# Reshaping a nanobody against a lipocalin-like protein

The starting design was a 116-residue nanobody directed at a lipocalin-like domain-containing protein from Hymenobacteraceae. All structures and binding outcomes here were predicted computationally; none was measured.

Target: MRFTTDVNRRIAGSVVRRKNYFVNHNQHKATRTFTDLGLGSFNVVVDSASIIRANNGGTHSWTANWTFTRTAGFNTPLVHSDDVYTVTGGANGTNRRGMTYTTTIQSPLIKRGDCFKYLVQGTLTISNTNGKTLLLNYDPSGTHDCDRIASVTVNGRTRTITLR

Starting design: QVQLVESGGGLVQPRGSLRLSCAASGFTFSYYLMSWYRQAPGKEREMVSTILPSGGRTNYSDSVKGRFTISRDNAKNTVYLHMNSLKPEDTAVYYCNAYGNIYNPWGQGTQVTVSS

Backbone model:
């Protein structure tokens, strides 16, 4: 089974379903609903997403609701390097061990067109039902650099990490 | 708890004007794109207007361009819809929405009725 991703299917009211996709013998399922909000902005609702691991390896399941808001680049429609998007929203999921988690964007994640691989600002939290919370900050220096540097804070302790 | 409360609707004569308000609470209002939607009896809910978080850009459906103006006041956590030159076909329940909130809640709306 070949795994296929179609990034060009972001159409208002469109639904993209994936049921019989296998990657390394693991089954991938998802339903995504896209809503056009105007001004180059859109919302994505992810319903019934899961990865079913082969060999009784368990299931990771999740839902998500993200909004991509275009905030810059309007006067140069053919130039993408000056486009800016913010991301808001979050996700809820259950990992393969049955642990429920919530991901919440606390301050908007910022994608610049001249830095598409990495986020230049924003924070999110990941919390589980045991009350453990991780804060991820994509701009710990405040410089808005296009780099892989982020910070993770757990129990009031912060360390710098390098993103892949 | 995220809450959106619409107000300012009523009965008006054709070519009349109304100003709708939407008070937001429970989230950082200035982070979110805000939209006005409307739903007439027997029809699907349709987008009327959208405004960026900063207020710097707006968008309008063709049916309301030139007649309606969306604005926001981030200090008051409020989005507005100024409606001028109202027509009977503008009769609907009007809703605001803050897309990008994980819940995407809808309020009760505010009724606008334009007499024929």
């Amino acid at each position: 089974m070949r795994f296929t991703t179609d990034v060009n299917r972001r159409i208002a009211g469109s639904v993209v379903r994936r049921k019989n996709y296998f990657v390394n013998h693991n089954q991938h399922k998802a339903t995504r609903t896209f809503t056009d909000l105007g001004l180059g902005s859109f919302n994505v609702v992810v319903d019934s997403a899961s990865i079913i691991r082969a060999n009784n390896g368990g299931t990771h399941s999740w839902t998500a609701n993200w909004t991509f808001t275009r905030t810059a680049g309007f006067n140069t429609p053919l130039v993408h390097s000056d486009d800016v998007y913010t991301v808001t929203g979050g996700a809820n999921g259950t990992n393969r061990r049955g642990m429920t988690y919530t991901t919440t964007i606390q301050s908007p994640l910022i994608k610049r067109g001249d830095c598409f691989k990495y986020l230049v600002q924003g924070t999110l939290t990941i919390s589980n039902t045991n009350g453990k919370t991780l804060l991820l900050n994509y701009d710990p220096s405040g410089t808005h650099d296009c780099d892989r540097i982020a910070s993770v804070t757990v129990n009031g302790r912060t360390r710098t990490i390098t993103l892949r | 708890q995220v809450q959106l409360v619409e107000s300012g609707g009523g009965l008006v004569q054709p070519r009349g004007s109304l100003r709708l308000s939407c008070a937001a609470s429970g989230f950082t209002f200035s982070y979110y794109l805000m939209s006005w939607y409307r739903q007439a009896p027997g029809k699907e809910r349709e987008m009327v207007s959208t405004i960026l978080p900063s207020g710097g850009r707006t968008n309008y459906s063709d049916s309301v361009k030139g007649r309606f103006t969306i604005s926001r006041d981030n200090a008051k956590n409020t989005v507005y819809l100024h409606m001028n030159s109202l027509k009977p076909e503008d009769t609907a329940v009007y809703y605001c929405n803050a897309y990008g909130n994980i819940y995407n809640p809808w309020g009760q709306g505010t009724q606008v009725t334009v007499s024929s």

Numbering runs sequentially along each chain, without an antibody scheme. The nanobody lay across several target strands and nearby loops. CDR2 rested on target Leu39, Thr69 and Phe74, while binder Leu33, Met47 and Tyr99 gathered around target Leu37. CDR1 reached target Thr88, Ser107 and Pro108, and CDR3 met target Thr67 and Gly89 through Ala91.

Each round introduced substitutions into the incumbent, the best binder so far.

## Round 1: Arg57 to Ile, Asn59 to Arg, Ile102 to Val

Arg57 lay against target Phe74 and hydrogen-bonded to Asn75. Asn59 touched target Leu39, and Ile102 covered target Gly90 and Ala91. These substitutions sharply lowered predicted affinity. No reliable pose emerged, leaving the cause unclear.

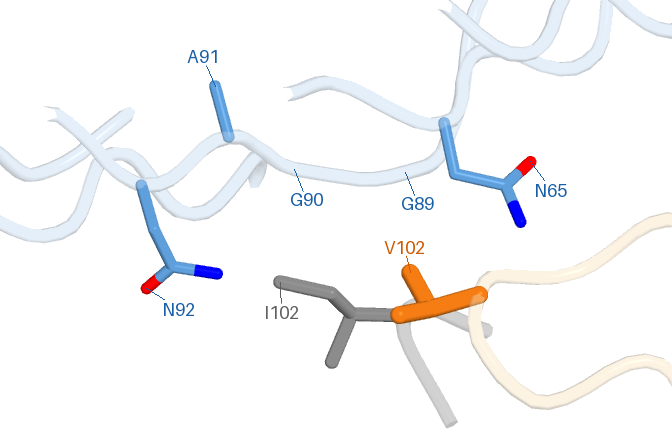
Ile102 to Val near target Gly90 and Ala91, with the old side chain gray, the new one orange and target residues blue. These views use one predicted model apiece and draw its polar contacts as dashes; only those that persist from model to model count as bonds in the text.

## Round 2: Thr50 to Ile, Arg57 to Tyr, Tyr99 to His

Thr50 hydrogen-bonded to the backbone of target Leu37, Arg57 engaged target Phe74 and Asn75, and Tyr99 rested on target Leu37 and Asn43. Next to the incumbent, the variant was predicted to bind worse.

Ile50 met target Gly38 and Leu39, Tyr57 kept Phe74, and His99 touched Leu37 and Thr67. The hydrogen bonds from positions 50 and 57 vanished, a plausible cost.

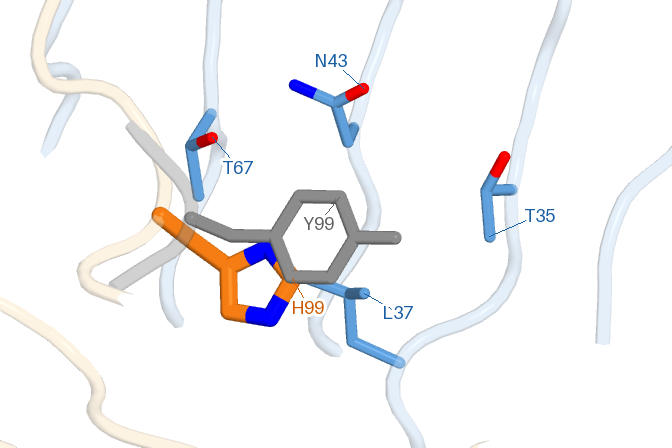
Tyr99 to His beside target Leu37, Asn43 and Thr67.

## Round 3: Thr50 to Leu, Leu52 to Met, Arg57 to Tyr

Thr50 bonded to the target backbone, Leu52 nestled against target Leu39 and Phe74, and Arg57 reached target Asn75. The modelled complex was likely far looser, with no dependable pose. Leucine, like isoleucine, lacks threonine's hydroxyl, which may have contributed.

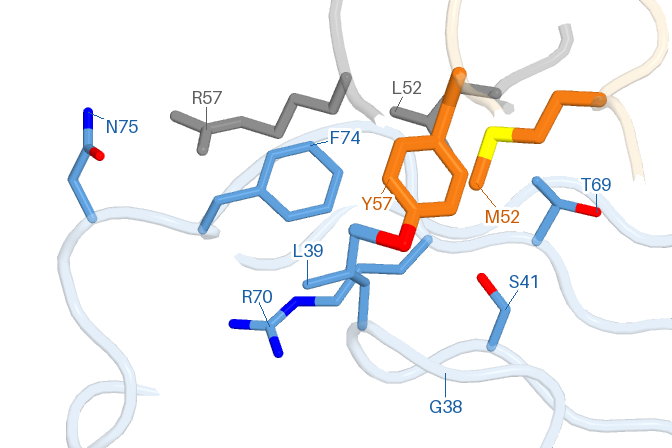
Leu52 to Met and Arg57 to Tyr near target Leu39, Phe74 and Asn75.

## Round 4: Leu33 to Tyr, Tyr99 to Ile, Asn104 to Asp

Leu33 sat against target Leu37 and Thr69, Tyr99 shared Leu37, and Asn104 grazed target Asn43 and Asn65. Computed affinity appeared much lower, and the binder's placement was uncertain. A tyrosine ring at 33 might have crowded Leu37, but its effect was not isolated.

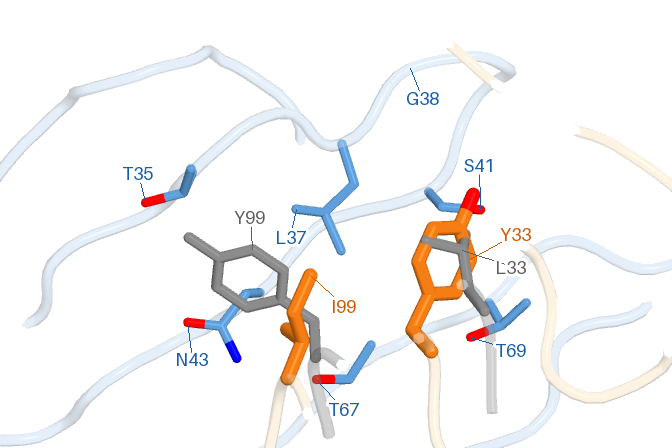
Leu33 to Tyr and Tyr99 to Ile around target Leu37, Asn43 and Thr69.

## Round 5: Tyr31 to Asp, Arg57 to Gln, Tyr99 to Gln

Tyr31 lay on target Ser107 and Pro108, Arg57 on Phe74, and Tyr99 on Leu37 and Asn43. The combination was expected to weaken binding greatly, and it gave no trustworthy pose. Aromatic rings pack well against proline, whereas a small, charged aspartate offers little nonpolar surface.

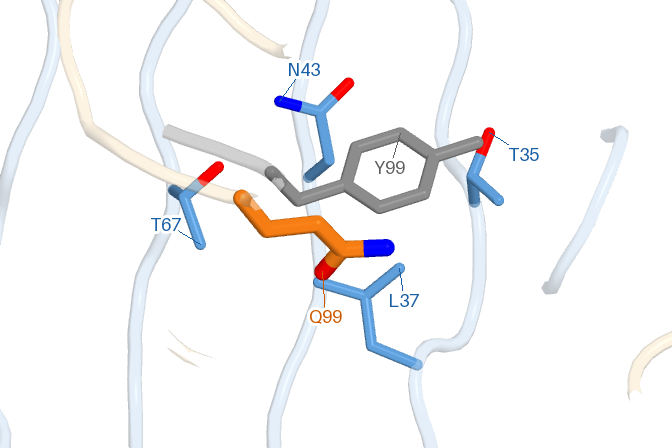
Tyr99 to Gln, laid onto the earlier design's pose, near target Leu37 and Asn43.

## Round 6: Arg57 to Gln, Tyr99 to Gln

The same glutamines replaced Arg57, the partner of target Asn75, and Tyr99, the partner of target Leu37 and Asn43, this time with Tyr31 intact. Introducing them lowered predicted affinity.

Gln57 touched target Leu39 and Phe74 without bonding to Asn75, and Gln99 kept only Leu37. Binder Leu33 lost Leu37, and Ile102 lost Ala91. The milder decline implicated Asp31 in the additional damage of round 5.

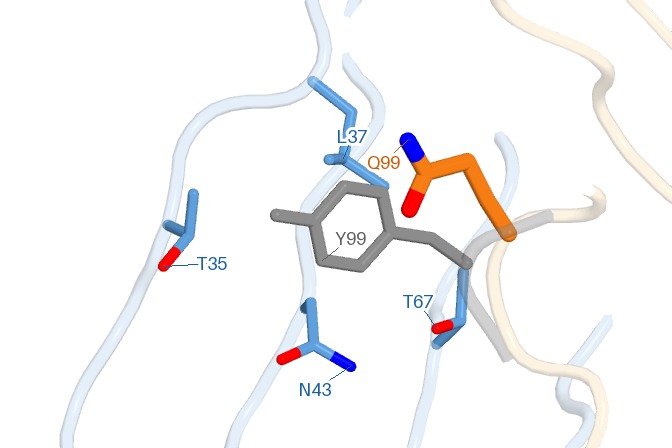
Tyr99 to Gln beside target Leu37, Asn43 and Thr67.

## Round 7: Arg57 to Gln, Asn104 to Ser

Arg57 engaged target Phe74 and Asn75, while Asn104 only skimmed target Asn43 and Asn65. This variant was predicted to bind less well than the incumbent.

Ser104 made no consistent contact, and Ile102 slipped off target Ala91. Gln57 again reached target Leu39 and Phe74 but missed Asn75, suggesting that arginine's length was useful.

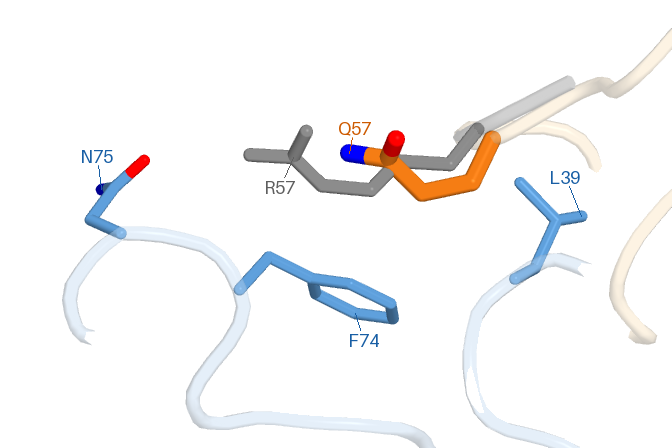
Arg57 to Gln near target Leu39, Phe74 and Asn75.

## Round 8: Gly100 to Trp, Asn101 to Glu

Gly100 hydrogen-bonded through its backbone to target Thr67 and Gly89, and Asn101 brushed target Asn65. The modelled complex was probably much looser and had no convincing pose. A backbone lying so close to the target may have left no room for tryptophan.

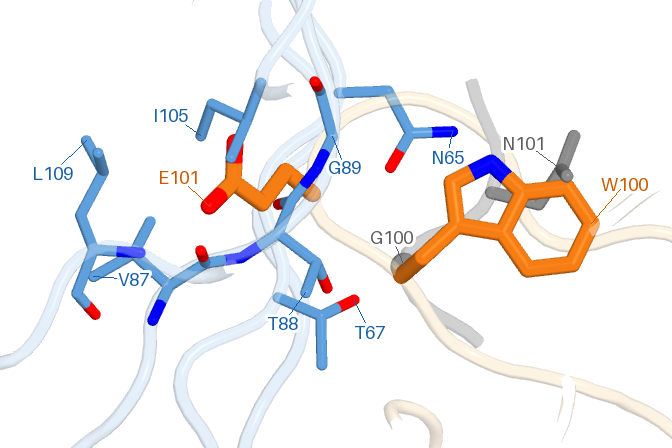
Gly100 to Trp and Asn101 to Glu, laid onto the earlier design's pose, near target Asn65, Thr67 and Gly89.

## Round 9: Tyr31 to Thr, Thr58 to Tyr

Tyr31 covered target Ser107 and Pro108, whereas Thr58 scarcely reached target Leu39. The variant's predicted affinity seemed lower.

Tyr58 stayed peripheral, and Thr31 retained only target Pro108. Binder Tyr99 gained Thr67, but Tyr32 lost Thr88. Thinner CDR1 packing was a plausible explanation.

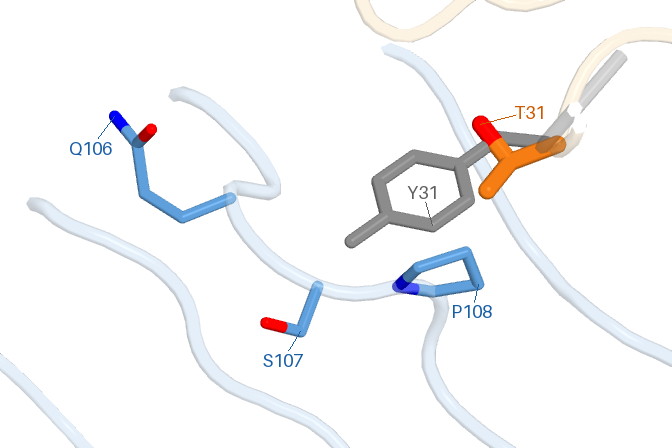
Tyr31 to Thr beside target Gln106, Ser107 and Pro108.

## Round 10: Tyr31 to Thr, Gly100 to Arg

Tyr31 rested on target Ser107 and Pro108, and Gly100 bonded to target Thr67 and Gly89. The pair was expected to weaken binding severely, and no clear pose formed. Thr31 had still allowed a pose in round 9, so suspicion fell on the long, charged Arg100.

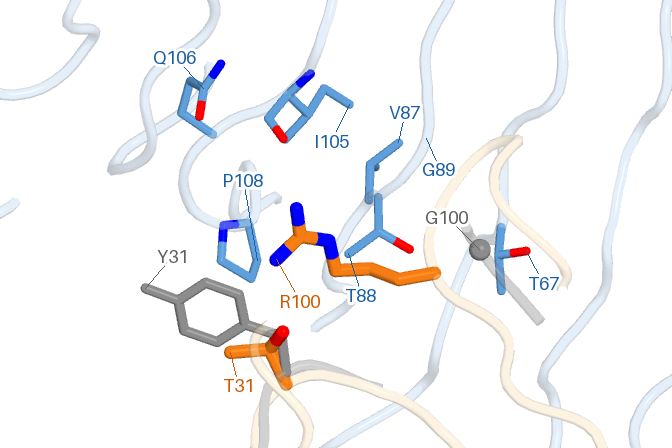
Gly100 to Arg and Tyr31 to Thr, laid onto the earlier design's pose, near target Thr67, Gly89 and Pro108.

## Round 11: Asn59 to Trp, Tyr99 to Ile

Asn59 touched target Leu39, and Tyr99 touched target Leu37 and Asn43. Introducing the two substitutions cut predicted affinity steeply.

Trp59 met target Gly38 and Leu39, Ile99 kept the tyrosine's partners, and Ile102 lost Ala91. These modest shifts did not explain so large a drop.

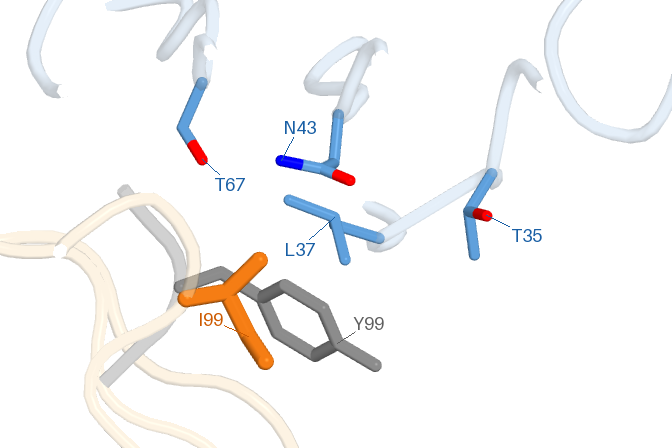
Tyr99 to Ile beside target Leu37 and Asn43.

## Round 12: Tyr99 to Gly, Gly100 to Val

Tyr99 leaned on target Leu37 and Asn43, while the Gly100 backbone bonded to target Thr67 and Gly89. The variant was predicted to bind better and became the incumbent.

The Gly99 backbone now hydrogen-bonded to target Thr88, while Val100 only grazed Gly89. Binder Ile102 gained target Ala64 and Asn65. Moving the flexible glycine one position earlier apparently let CDR3 settle differently, though neither substitution could be credited alone.

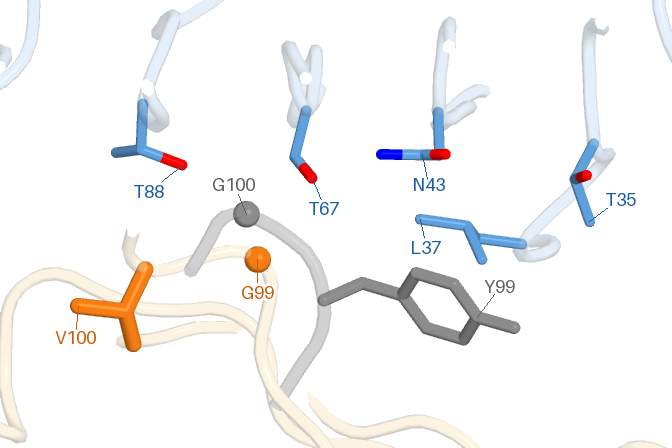
Tyr99 to Gly and Gly100 to Val near target Leu37, Thr67 and Thr88.

## Round 13: Arg57 to Tyr, Gly99 to Leu

In the new incumbent, Arg57 lay on target Leu39 and Phe74 and bonded to Asn75, while Gly99 bonded to target Thr88. The variant's modelled complex was likely looser.

Tyr57 preserved the packing but not the hydrogen bond. Leu99 gave up target Thr88 for Leu37 and Asn43, and Ile102 lost Asn65. A hydrophobic side chain at 99 may have drawn the loop back toward its earlier arrangement.

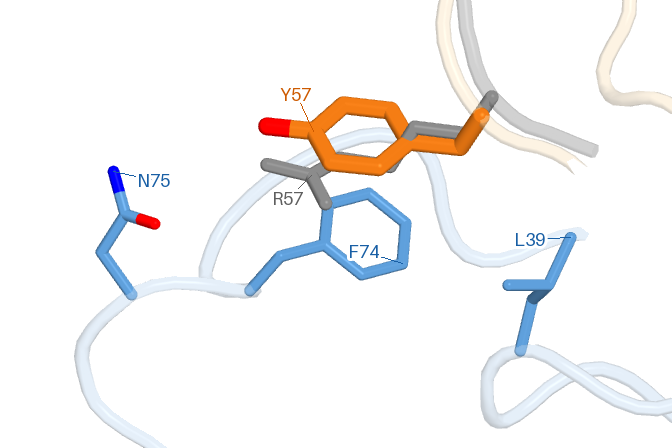
Arg57 to Tyr near target Leu39, Phe74 and Asn75.

## Round 14: Thr58 to Asp, Gly99 to Asn, Ile102 to Val

Thr58 brushed target Leu39, Gly99 bonded to target Thr88, and Ile102 covered target Ala64, Asn65, Gly90 and Ala91. Computed affinity appeared higher, and all three substitutions were carried forward.

Asn99 hydrogen-bonded to target Thr67 and to both the side chain and backbone of Asn65. Its own backbone held Thr88 and added Gly89. Val102 exchanged target Asn65 for Asn92, Asp58 stayed marginal, and binder Thr50 gained packing against Leu37. Asparagine's short amide both donates and accepts hydrogen bonds, making this network the likeliest source of the gain, although it was not isolated.

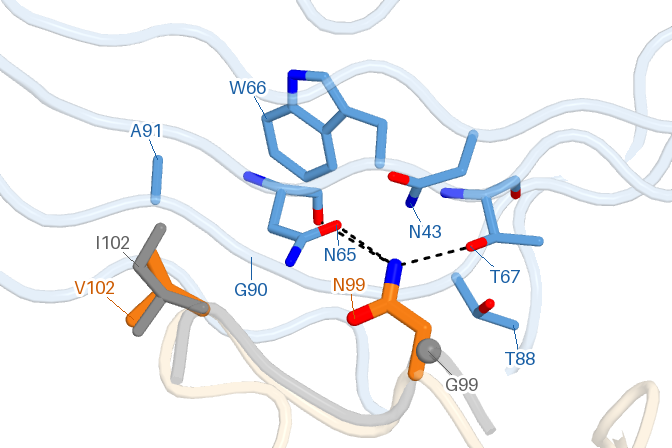
Ile102 to Val and Gly99 to Asn among target Asn65, Thr67, Thr88 and Ala91.

## Round 15: Tyr32 to Ser, Val102 to Asp, Tyr103 to Leu

Tyr32 rested on target Thr88, Val102 covered target Ala64, Gly90, Ala91 and Asn92, and Tyr103 skimmed target Asn92 and Thr102. These changes were expected to weaken binding drastically, and the pose became unreliable. A charge against the alanine and glycine patch could have been costly, as could losing the ring at 32.

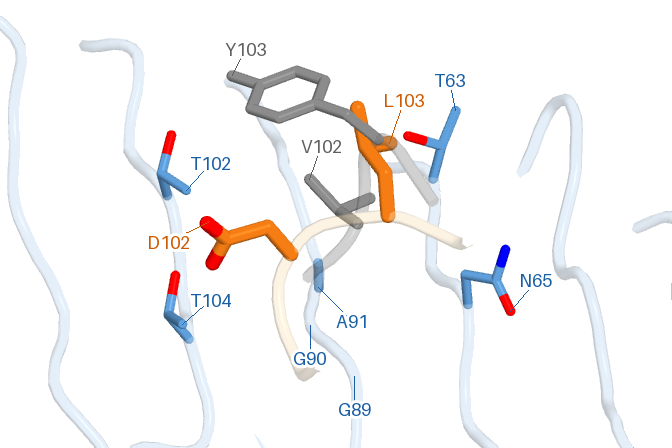
Val102 to Asp and Tyr103 to Leu, laid onto the earlier design's pose, near target Gly90, Ala91 and Thr102.

## Round 16: Tyr31 to Val, Leu33 to Gln, Asn101 to His

Tyr31 lay on target Ser107 and Pro108, Leu33 on Leu37 and Thr69, and Asn101 lightly touched the area around Asn65 and Gly89. Introducing the substitutions reduced predicted affinity.

Val31 met target Thr88 and Pro108. Gln33 hydrogen-bonded to target Ser41 and the Leu37 and Gly38 backbones, and the His101 backbone bonded to Asn65. However, binder Thr50 no longer packed against Leu37, and Asn99 lost its bond to the Asn65 backbone. The new polar contacts apparently did not repay these losses and the removal of Leu33's nonpolar surface.

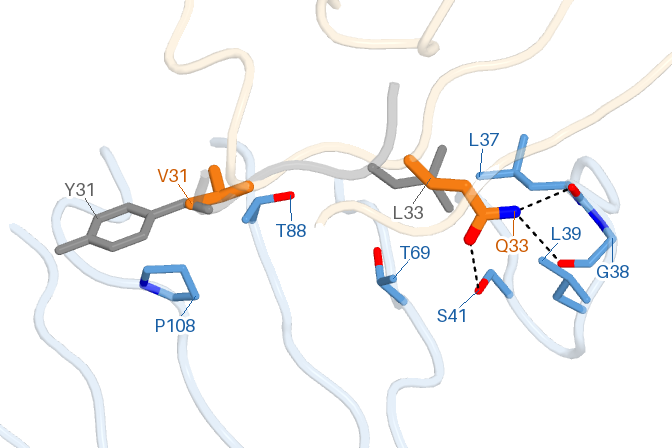
Leu33 to Gln and Tyr31 to Val near target Leu37, Ser41, Thr88 and Pro108.

## Round 17: Leu52 to Asp, Pro53 to Phe, Tyr103 to Gln

Leu52 nestled against target Leu39 and Phe74, Pro53 touched Thr69, and Tyr103 grazed Asn92 and Thr102. Beside the incumbent, this variant was predicted to bind far worse.

Phe53 spread across target Thr69, Thr71 and Thr86, and Gln103 remained peripheral. Asp52 hardly reached target Leu39, and binder Asn99 lost its bonds to Asn65 and Thr67. A carboxylate probably suited the greasy patch poorly, and the bulkier Phe53 may have shifted the binder.

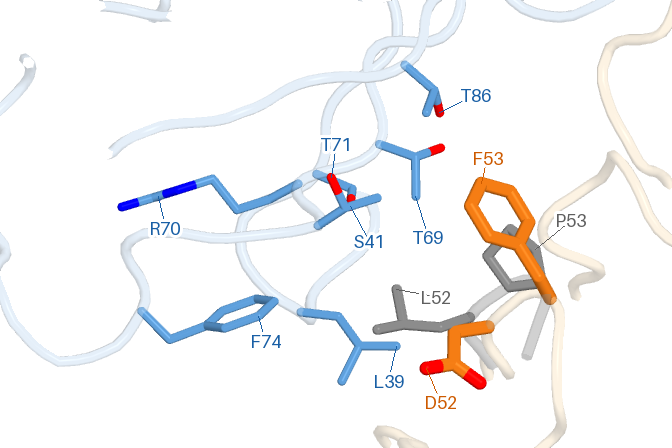
Pro53 to Phe and Leu52 to Asp near target Leu39, Thr69, Phe74 and Thr86.

## Round 18: Asn99 to Lys, Val102 to Leu, Tyr103 to Phe

Asn99 bonded to target Asn65, Thr67, Thr88 and Gly89. Val102 covered the patch around target Ala91, and Tyr103 skimmed its edge. The modelled complex was likely looser.

Leu102 kept valine's partners, Phe103 had no lasting contact, and binder Asn59 lost target Gly38. Lys99 merely rested on target Asn43, so the vanished hydrogen-bond network was the most plausible cause.

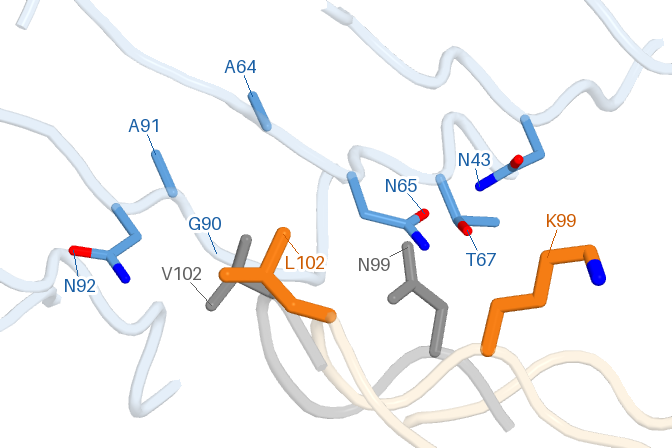
Val102 to Leu and Asn99 to Lys near target Asn43, Asn65, Thr67 and Ala91.

## The final design

The best design came from round 14 and carried Thr58 to Asp, Tyr99 to Asn, Gly100 to Val and Ile102 to Val. It was predicted to bind better than the start, with a confidently modelled interface.

Final design: QVQLVESGGGLVQPRGSLRLSCAASGFTFSYYLMSWYRQAPGKEREMVSTILPSGGRDNYSDSVKGRFTISRDNAKNTVYLHMNSLKPEDTAVYYCNANVNVYNPWGQGTQVTVSS

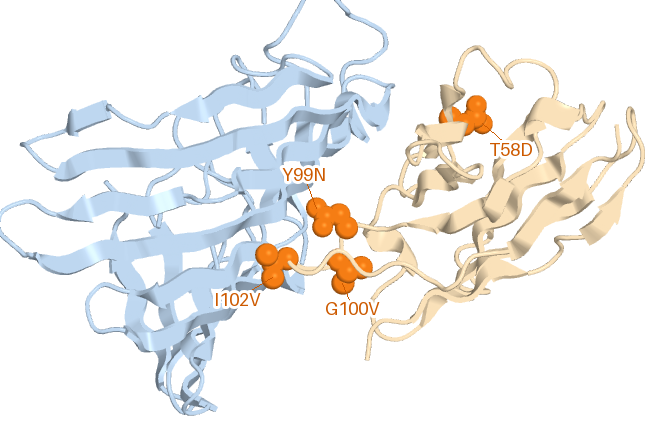
The final complex, with the target pale blue, the binder pale orange and side chains that differ from the start as orange spheres.

## What this target wants from a binder

The predictions favor a short, polar asparagine at binder position 99, bonding to target Asn65 and Thr67 while its backbone meets Thr88 and Gly89. Alongside it they favor valine at 100 and a compact nonpolar residue at 102 over target Ala64, Gly90 and Ala91.

Elsewhere they favor the original chemistry: tyrosines at 31 and 32 against target Pro108 and Thr88, Leu33 and Met47 around Leu37, and Thr50's hydroxyl for the Leu37 backbone. Leu52, Arg57 and Asn59 cover target Leu39, with the first two also reaching Phe74, while Pro53 rests on Thr69. Every variant replacing Arg57 fared worse, although its bond to Asn75 was absent from the final model.

The predictions argue against aspartate at 31, 52 or 102, very large residues at 100, and leucine or lysine at 99. Because substitutions always came in groups, these preferences remain inferences.